Engineer: The target is a Tir chaperone (CesT) family protein from Aureimonas, possibly just one domain of it: MRDVYHALERLRDMSGLSKLEFSRNGHVELVFDRSISVYVVKIDETVLEFVSYLDLASFDAGDTSLKALLRANHFGDGTGPARLALDPADDQPLLCLRVDVQLYDDKAFEAMLLDFIKHVSFWKSEEADALLGSSVSDAEGADPSAFPYLLRV

The starting design is a 70-residue minibinder: MKIEAHMAIDVDDDDVQVLLNQDNVEVEIEDLEDGYAMLSFYEKGDDEPFKVLYLPKDLAEKVLEKVKEQ

A model of the two together, with the target as the first chain:
Amino acid sequence: MRDVYHALERLRDMSGLSKLEFSRNGHVELVFDRSISVYVVKIDETVLEFVSYLDLASFDAGDTSLKALLRANHFGDGTGPARLALDPADDQPLLCLRVDVQLYDDKAFEAMLLDFIKHVSFWKSEEADALLGSSVSDAEGADPSAFPYLLRV
Amino acid sequence: MKIEAHMAIDVDDDDVQVLLNQDNVEVEIEDLEDGYAMLSFYEKGDDEPFKVLYLPKDLAEKVLEKVKEQ
Repeated sequence: MRDVYHALERLRDMSGLSKLEFSRNGHVELVFDRSISVYVVKIDETVLEFVSYLDLASFDAGDTSLKALLRANHFGDGTGPARLALDPADDQPLLCLRVDVQLYDDKAFEAMLLDFIKHVSFWKSEEADALLGSSVSDAEGADPSAFPYLLRV
Repeated sequence: MKIEAHMAIDVDDDDVQVLLNQDNVEVEIEDLEDGYAMLSFYEKGDDEPFKVLYLPKDLAEKVLEKVKEQ
């Protein structure tokens, strides 16, 4: 693709929002089904970044949660080419993907956004919240009394 | 390949963009303390909002103006 404005034309067509523009600060939030928000950030004339906050209720940015976040990046299957990260302002977990638009044609760019949204949908799920927020996953420090209802014995 | 969005939004100082994909979006505003307002965006028939914004009252009023221009 030529540049980020070419990518913006694809975003208008994909989203159905024909008047879509980057803000003065070079970004815009797209809101999809199930409250999935994707921030589209213009990094420069040829590079975009997709960013979505995961809003994980059990994530506390403690040692166990941070290890789980790093390990989740290693599996690749859960993120594709994207990465899990923290917002440096408030340690909120997010998924992000940097896109050099000149490396891709229109169909590839569109597929990248769809795949990104699919991964965001997973990482906002109850399963992902349990994976990233569970203190039980730190088995060496786990207190069995903290999870009496899981055993139901 | 298409994936329709409910909205596009950007609220940054005096740069307000609000685009809605359909006429079935309802917006509620609630005045909060300290000159803030809460905006809640609903699809018709839903009892939970798909987007909530907490903004200074003057920015919230600008967002409502943009919604009415749809």

Analyst: Every structure and outcome here is a model's prediction of the interface, with nothing measured in a lab.

Engineer: The first variant carries Asp13→Asn, Gln17→Phe and Phe50→Met. How does it compare with the start?

Analyst: It ranks far lower, and the model cannot place it reliably. In the starting binder, Gln17 hydrogen-bonds to the backbone of target Glu21, Phe50 makes a backbone hydrogen bond with target Ser35, and Asp13 has no lasting contact. A phenylalanine side chain cannot replace glutamine's bond, but any of these mutations could be responsible. The start remains the working design.

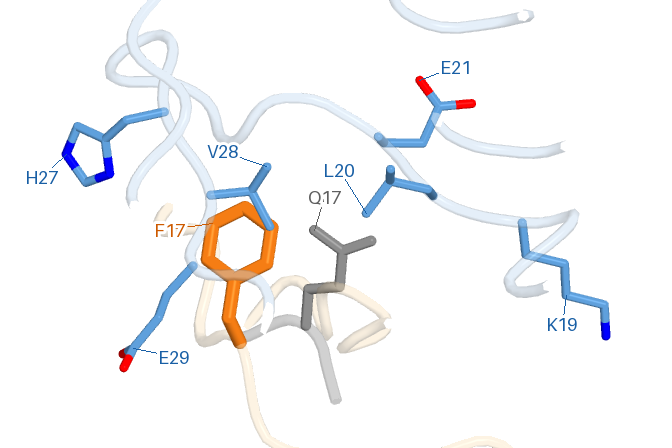
Gln17→Phe on the earlier pose near target Leu20, Glu21 and Val28, with the old side chain gray, the new one orange and target residues blue. Dashes in these pictures mark polar contacts in a single prediction; the discussion ignores those that don't recur across predictions.

Engineer: What about Ala8→Phe with Lys51→Tyr?

Analyst: Computed binding drops sharply, with no dependable pose. Binder Ala8, in the first strand, only grazes target Leu20, Val28 and Leu30, where a ring might not fit. Tyrosine also lacks the charge for binder Lys51's salt bridge to target Glu29. Either could matter.

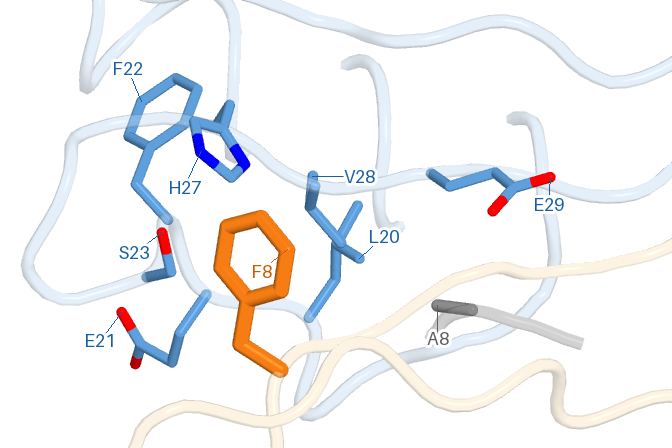
Ala8→Phe on the earlier pose, beside target Leu20, Phe22 and Val28.

Engineer: And Met1→Leu with Phe50→Thr?

Analyst: By the model, that is much less likely to bind, and its position is unresolved. Binder Met1 had rested against Leu114 on a target helix. Leucine stays hydrophobic but is branched, while threonine removes an aromatic ring from the binder's fifth strand. Their effects can't be separated.

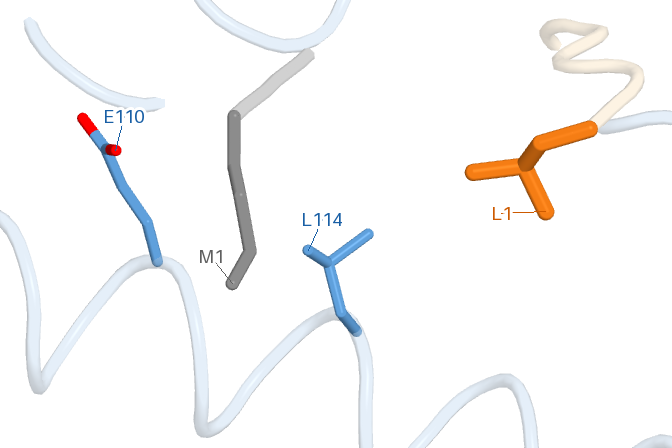
Met1→Leu on the earlier pose, with target Glu110 and Leu114.

Engineer: Next come Lys2→Asp, His6→Ala and Gln17→Glu.

Analyst: The variant ranks lower, and the binder shifts. Binder Lys2 had a salt bridge to target Asp13, while His6 paired its backbone with target Val31 and touched Phe32 and Asp33. Their replacements only brush the target. Binder Glu17 now bonds to the backbone of target Arg24, but binder Glu4 ends up near target Asp33. The lost strand pairing and these like charges may outweigh the gain.

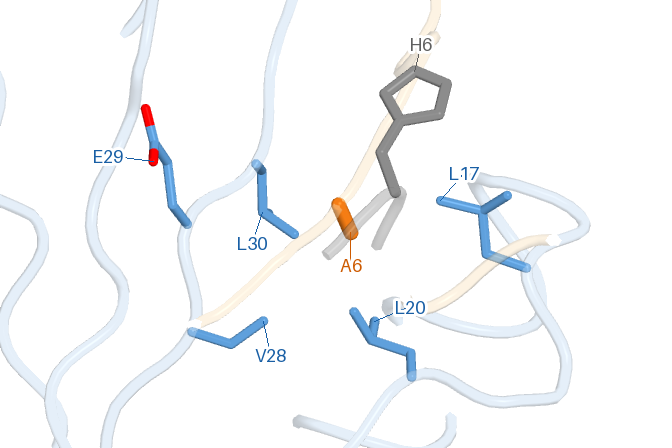
His6→Ala, with the old binder laid onto the new pose near target Leu17, Val28 and Leu30.

Engineer: What does Ile3→Trp do alone?

Analyst: The ranking is essentially unchanged. Ile3, in the binder's opening loop, lay against target Phe32, Leu114 and Ile117 and made a backbone bond with Met14. Tryptophan keeps Ile117 and reaches Asp33, Arg34, Ile36 and Ser121 instead, while binder Glu4 gains backbone bonds to target Asp33. A bigger hydrophobe seems to trade one set of contacts for another. The working design keeps isoleucine.

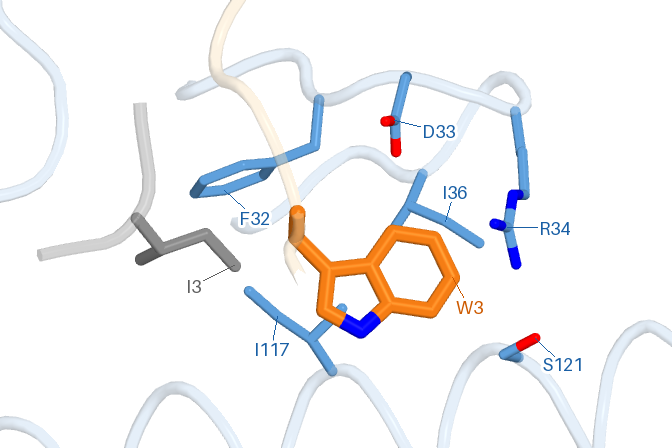
Ile3→Trp, with the old binder laid onto the new pose among target Phe32, Ile36 and Ile117.

Engineer: How do Met1→Tyr, His6→Tyr and Lys51→Tyr fare together?

Analyst: They rank far lower, without a trustworthy pose. The replaced residues had contacted target Leu114, the Val31 to Asp33 stretch, and Glu29, respectively. Both variants with binder Tyr51 fall steeply, which suggests its salt bridge is useful, though neither isolates it.

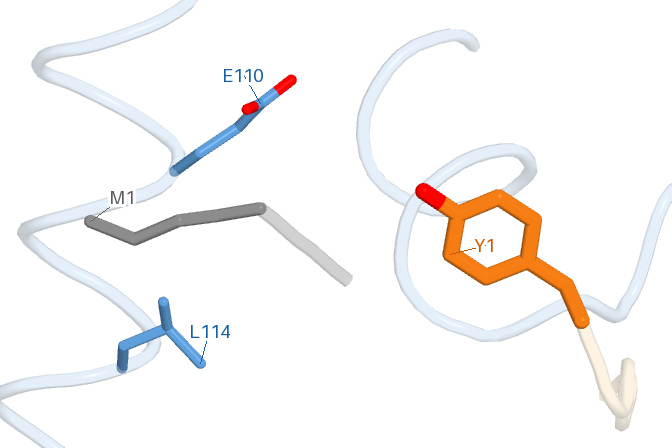
Met1→Tyr on the earlier pose, next to target Glu110 and Leu114.

Engineer: Now His6→Asp, Gln17→Glu and Glu43→Met?

Analyst: Computed binding goes up, and this becomes the working design. Binder Asp6 preserves the strand pairing with target Val31, bonds to the backbone of Asp33 and Arg34, and lies against Arg34. A carboxylate is well suited to accepting hydrogen bonds from a loop's backbone. Binder Met43, where glutamate made no stable contact, also settles against that arginine, as does Phe50. Meanwhile binder Glu17 loses glutamine's contact, and Asp10 loses its bonds to target Ser23 and His27. The gain plausibly centers on Arg34, but the credit belongs to the set.

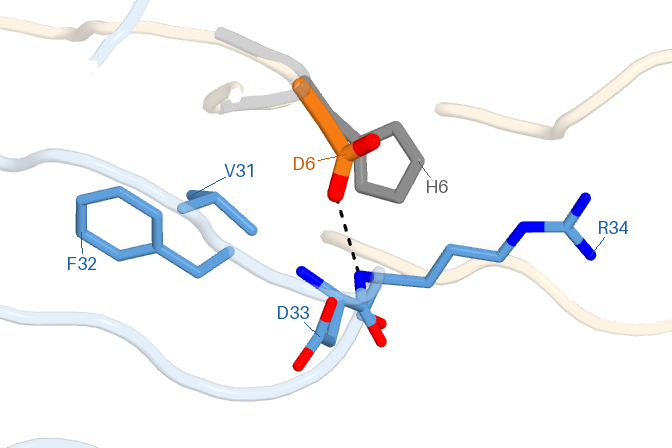
His6→Asp beside target Val31, Phe32, Asp33 and Arg34.

Engineer: On that design, what of Ala5→Ser, Ile9→Val and Asp12→Gln?

Analyst: The model finds it far less likely to bind and settles on no pose. Binder Ala5 had nestled against target Ser15 and Phe32, Ile9 paired with target Glu29, and Asp12 held target Arg24 and Asn25. Added polarity, a shorter side chain and a lost charge arrive together, so the cause is open.

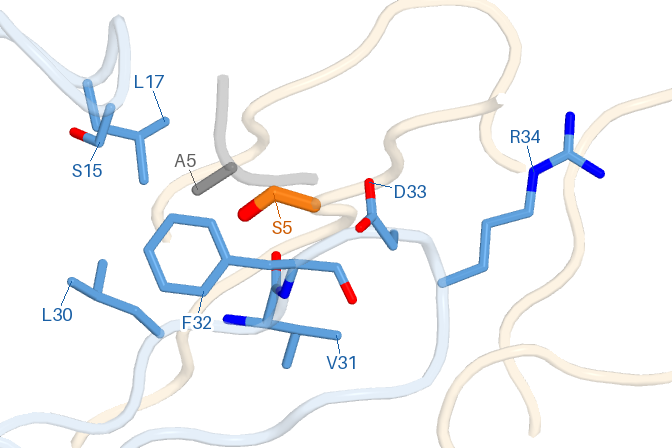
Ala5→Ser on the earlier pose, near target Ser15, Leu17 and Phe32.

Engineer: What happens with just Asp6→Asn?

Analyst: It ranks far lower, and no reliable pose remains. Asparagine is nearly the same size, but it loses the charge and swaps an accepting oxygen for a donor group. That probably suits the target's Asp33 and Arg34 backbone less well. The starting histidine did support a pose with different contacts, so charge is no universal requirement here, but this design depends on its aspartate.

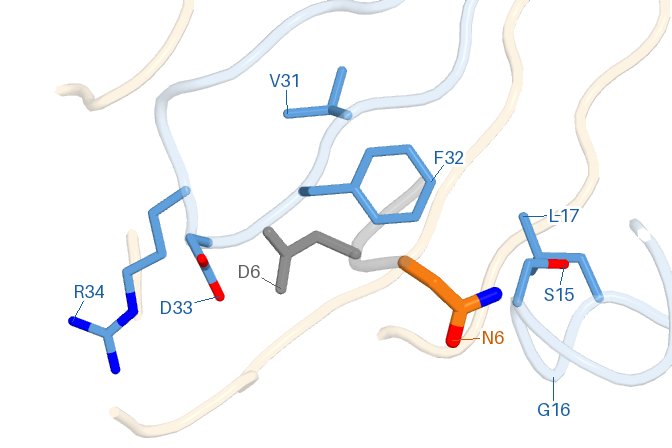
Asp6→Asn on the earlier pose, facing target Val31, Asp33 and Arg34.

Engineer: And Asp12→Met by itself?

Analyst: Computed binding goes down. Binder Asp12, in the loop after the first strand, had a salt bridge to target Arg24 and a hydrogen bond to Asn25. Methionine only leans on target His27. Binder Asp15 picks up a bridge to Arg24 as Asp14 loses one. This polar target loop appears to prefer a short hydrogen-bond acceptor at position 12.

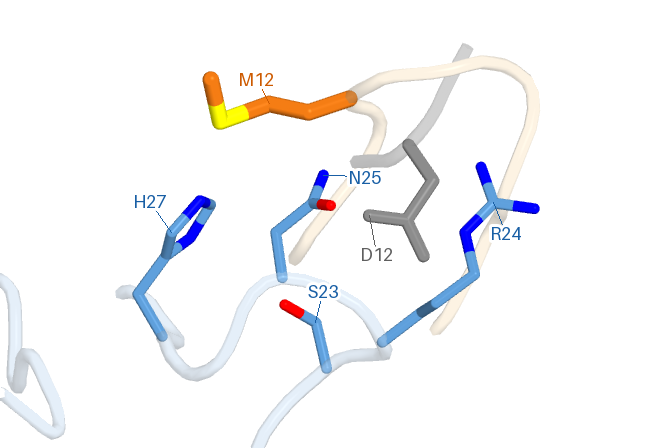
Asp12→Met beside target Ser23, Arg24, Asn25 and His27.

Engineer: Take Lys2→Ser, Ala8→Ile and Asn21→Tyr.

Analyst: That combination ranks much lower, with its placement uncertain. It removes binder Lys2's bridge to target Asp13 and replaces Asn21, which bonded to the backbone of target Ser15 and touched Leu17. It also enlarges binder position 8, so crowding is again possible but unproven.

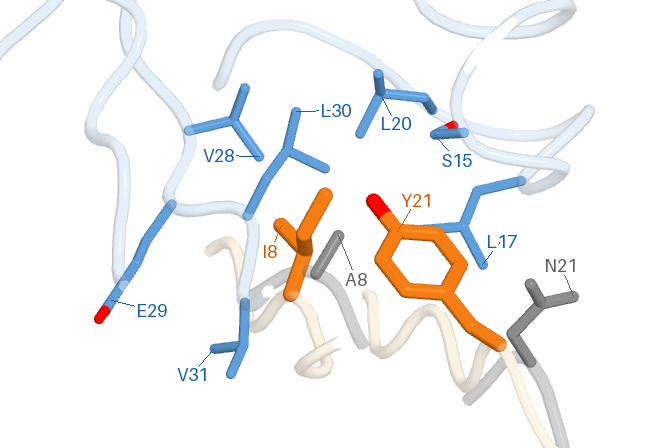
Asn21→Tyr and Ala8→Ile on the earlier pose, near target Ser15, Leu17 and Leu30.

Engineer: What about Met7→Leu, Asn21→Tyr and Met43→Glu?

Analyst: Binding is far less likely, by the model, which offers no firm pose. Binder Met7 had lain along target Val31, paired through its backbone, and Met43 against target Arg34. Restoring glutamate might seem to suit an arginine, but it made no lasting contact originally. Tyr21 recurs from the previous variant, making it a suspect, though it never appears alone.

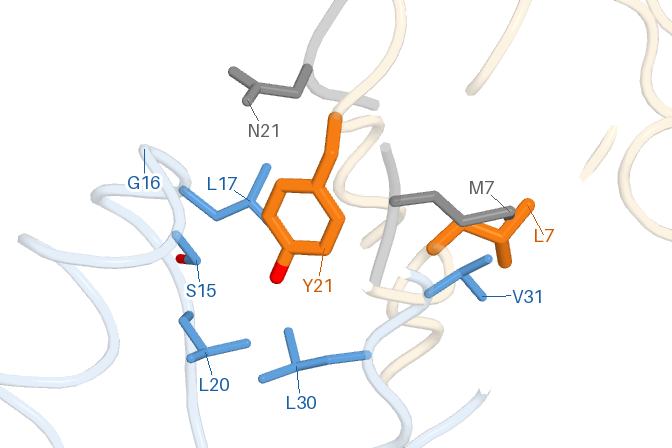
Asn21→Tyr and Met7→Leu on the earlier pose, by target Ser15, Leu17 and Val31.

Engineer: How does Asp10→Tyr do?

Analyst: It ranks higher and joins the working design. In the binder's first strand, Asp10 had been touching target Ser23 and Val28 without hydrogen bonds. Tyrosine keeps those contacts, extends to Glu21 and bonds to its backbone. Binder Asp12 gains contacts with target Ser23 and Asn25, though Asp14 loses its bridge to Arg24. The ring probably covers this partly nonpolar surface better than a small charged group.

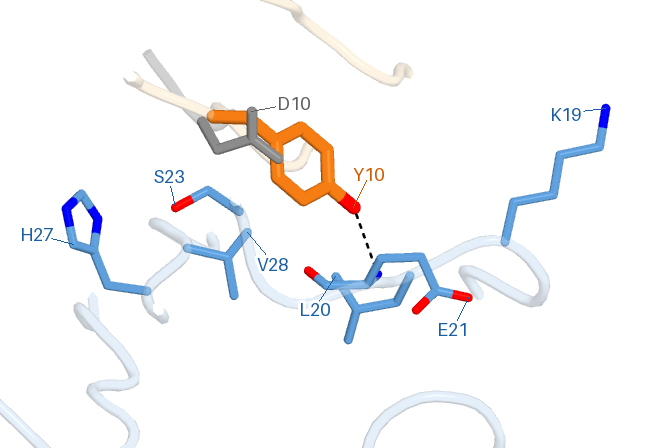
Asp10→Tyr among target Glu21, Ser23 and Val28.

Engineer: Then Ile29→Arg with Leu59→Lys?

Analyst: The model rates it more likely to bind, so both mutations carry forward. Neither position, in the binder's third strand and its helix, holds the target before or after. Elsewhere, binder Asp12 draws against target Asn25 and His27, while Tyr10 lets go of Glu21. The contacts don't explain the gain directly. Added positive charge on an acidic binder might affect its fold or overall electrostatics.

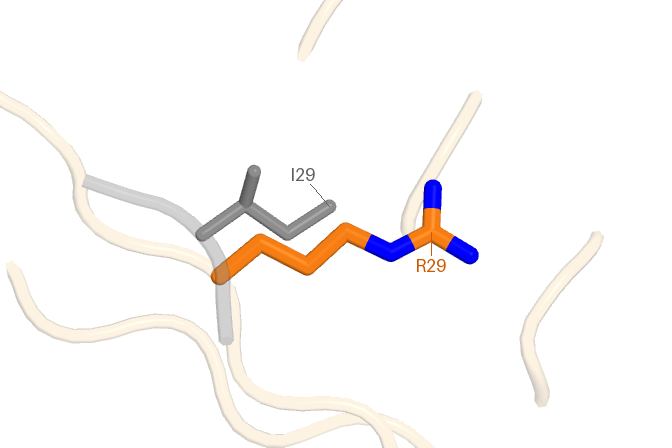
Ile29→Arg, with no target residue close enough to draw.

Engineer: What follows from Ile9→Lys and Met43→Asp?

Analyst: A large fall in computed binding. Binder Lys9 keeps the backbone pairing with target Glu29, and Asp43 even adds a salt bridge to target Arg34. However, binder Asp12 loses hydrogen bonds to target Asn25 and His27. Both mutations replace hydrophobic strand residues with charges, which may cost more in packing than the bridge returns.

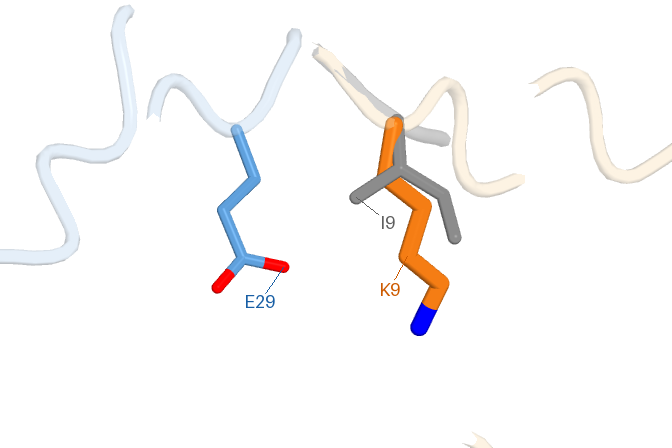
Ile9→Lys next to target Glu29.

Engineer: And Asp6→Lys with Ile9→Leu?

Analyst: The variant ranks far lower and cannot be placed with confidence. Lysine puts a positive charge where binder Asp6 met target Arg34, and it cannot accept the same backbone bonds. That agrees with the asparagine result, though leucine at the Glu29 pairing site could contribute.

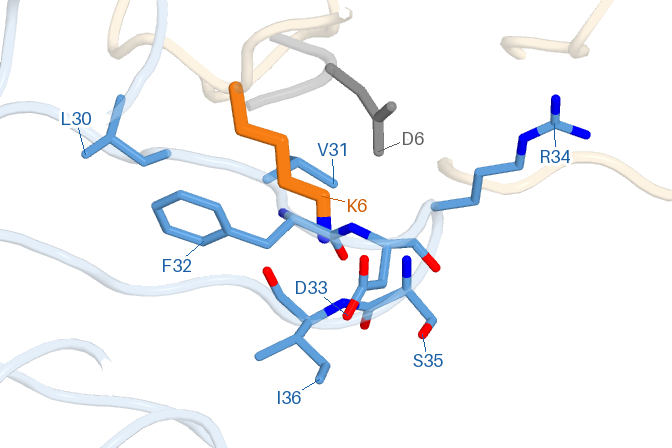
Asp6→Lys on the earlier pose, near target Val31, Asp33 and Arg34.

Engineer: Consider Glu4→Trp, Ala5→Glu and Asp15→Glu.

Analyst: Computed binding falls steeply, and the pose moves. Binder Trp4, where glutamate only skimmed the target, takes Ala5's place against target Ser15 and Phe32. Binder Glu5 bonds to target Asp33 instead, and Glu15 bridges to Lys19 in place of Arg24. Binder Asp6 loses its Val31 pairing and sits near the like-charged Asp33. The binder's opening stretch seems to slip out of register.

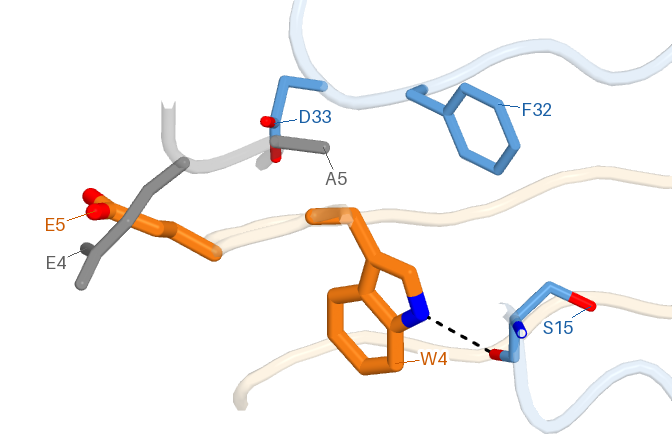
Ala5→Glu and Glu4→Trp, with the old binder laid onto the new pose by target Ser15, Phe32 and Asp33.

Engineer: What about Lys2→Met and Ile3→Ser?

Analyst: By the model, it is much less likely to bind. Binder Lys2 has no stable contact by now, and methionine merely grazes target Met14. Serine gives up Ile3's packing against target Phe32, Leu114 and Ile117, and binder Asp12 loses bonds too. Since tryptophan was tolerated at position 3, lost hydrophobic bulk is the likelier cause.

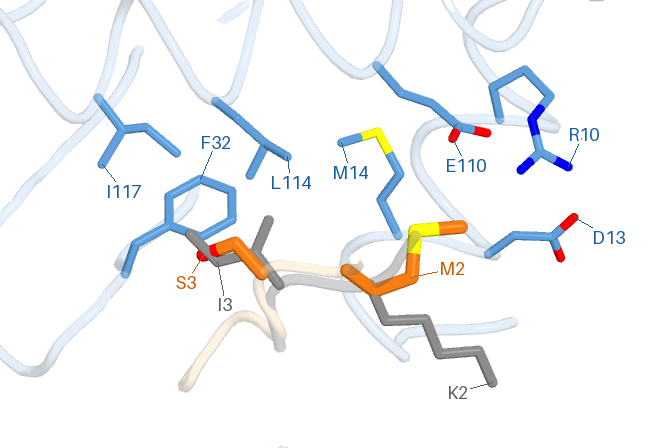
Ile3→Ser and Lys2→Met near target Met14, Phe32, Leu114 and Ile117.

Engineer: And Asp12→Tyr with Asp14→Glu?

Analyst: It ranks far lower. Binder Asp12 had hydrogen-bonded to target Ser23, Asn25 and His27, whereas tyrosine just rests on Ser23 and Arg24. Binder Glu14 keeps aspartate's charge yet loses its hold on Arg24, so length may matter as well. Binder Tyr10 regains its bond to target Glu21, which does not compensate.

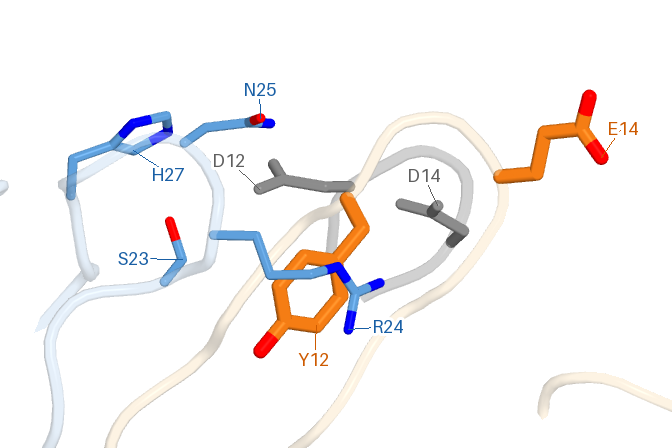
Asp12→Tyr and Asp14→Glu beside target Ser23, Arg24, Asn25 and His27.

Engineer: Which design is best overall?

Analyst: The one carrying His6→Asp, Asp10→Tyr, Gln17→Glu, Ile29→Arg, Glu43→Met and Leu59→Lys. It ranks far above the start, and its predicted interface is confident. Its sequence is: MKIEADMAIYVDDDDVEVLLNQDNVEVEREDLEDGYAMLSFYMKGDDEPFKVLYLPKDKAEKVLEKVKEQ

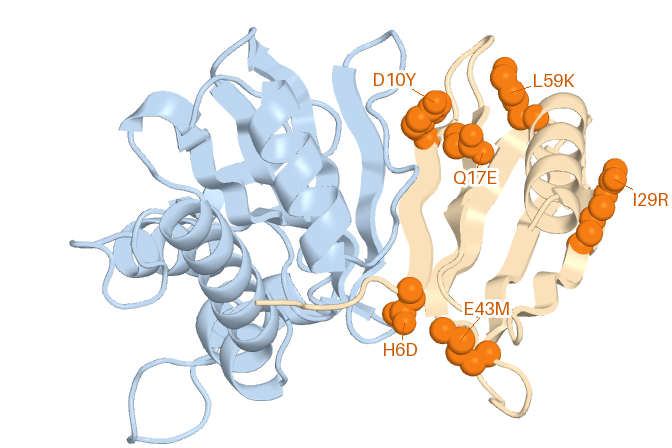
The final complex, with the target pale blue, the binder pale orange and side chains that differ from the start as orange spheres.

Engineer: So what does this target want from a binder?

Analyst: The predictions favor a strand paired with target Glu29 and Val31, through binder Asp6, Met7 and Ile9, with anchors at either end. At one end, a sizable hydrophobe at binder position 3 covers the patch around target Phe32, Leu114 and Ile117, with a small Ala5 nearby. Binder Asp6 meets the backbone of target Asp33 and Arg34, while Met43 and Phe50 flank that arginine. At the other end, binder Tyr10 covers target Phe22, Ser23 and Val28, and short acidic residues at 12, 14 and 15 hold the target's Ser23 to His27 stretch.

Single mutations give the firmest support to Asp6, Tyr10 and Asp12. Combined variants suggest, less surely, keeping binder Asn21 by target Ser15 and Lys51 by target Glu29. The predictions disfavor asparagine or lysine at binder position 6 and bulky replacements at 12. They also hint against bulk at 8, a small polar residue at 3, and trading hydrophobic strand residues for charges at the interface, even when a salt bridge results.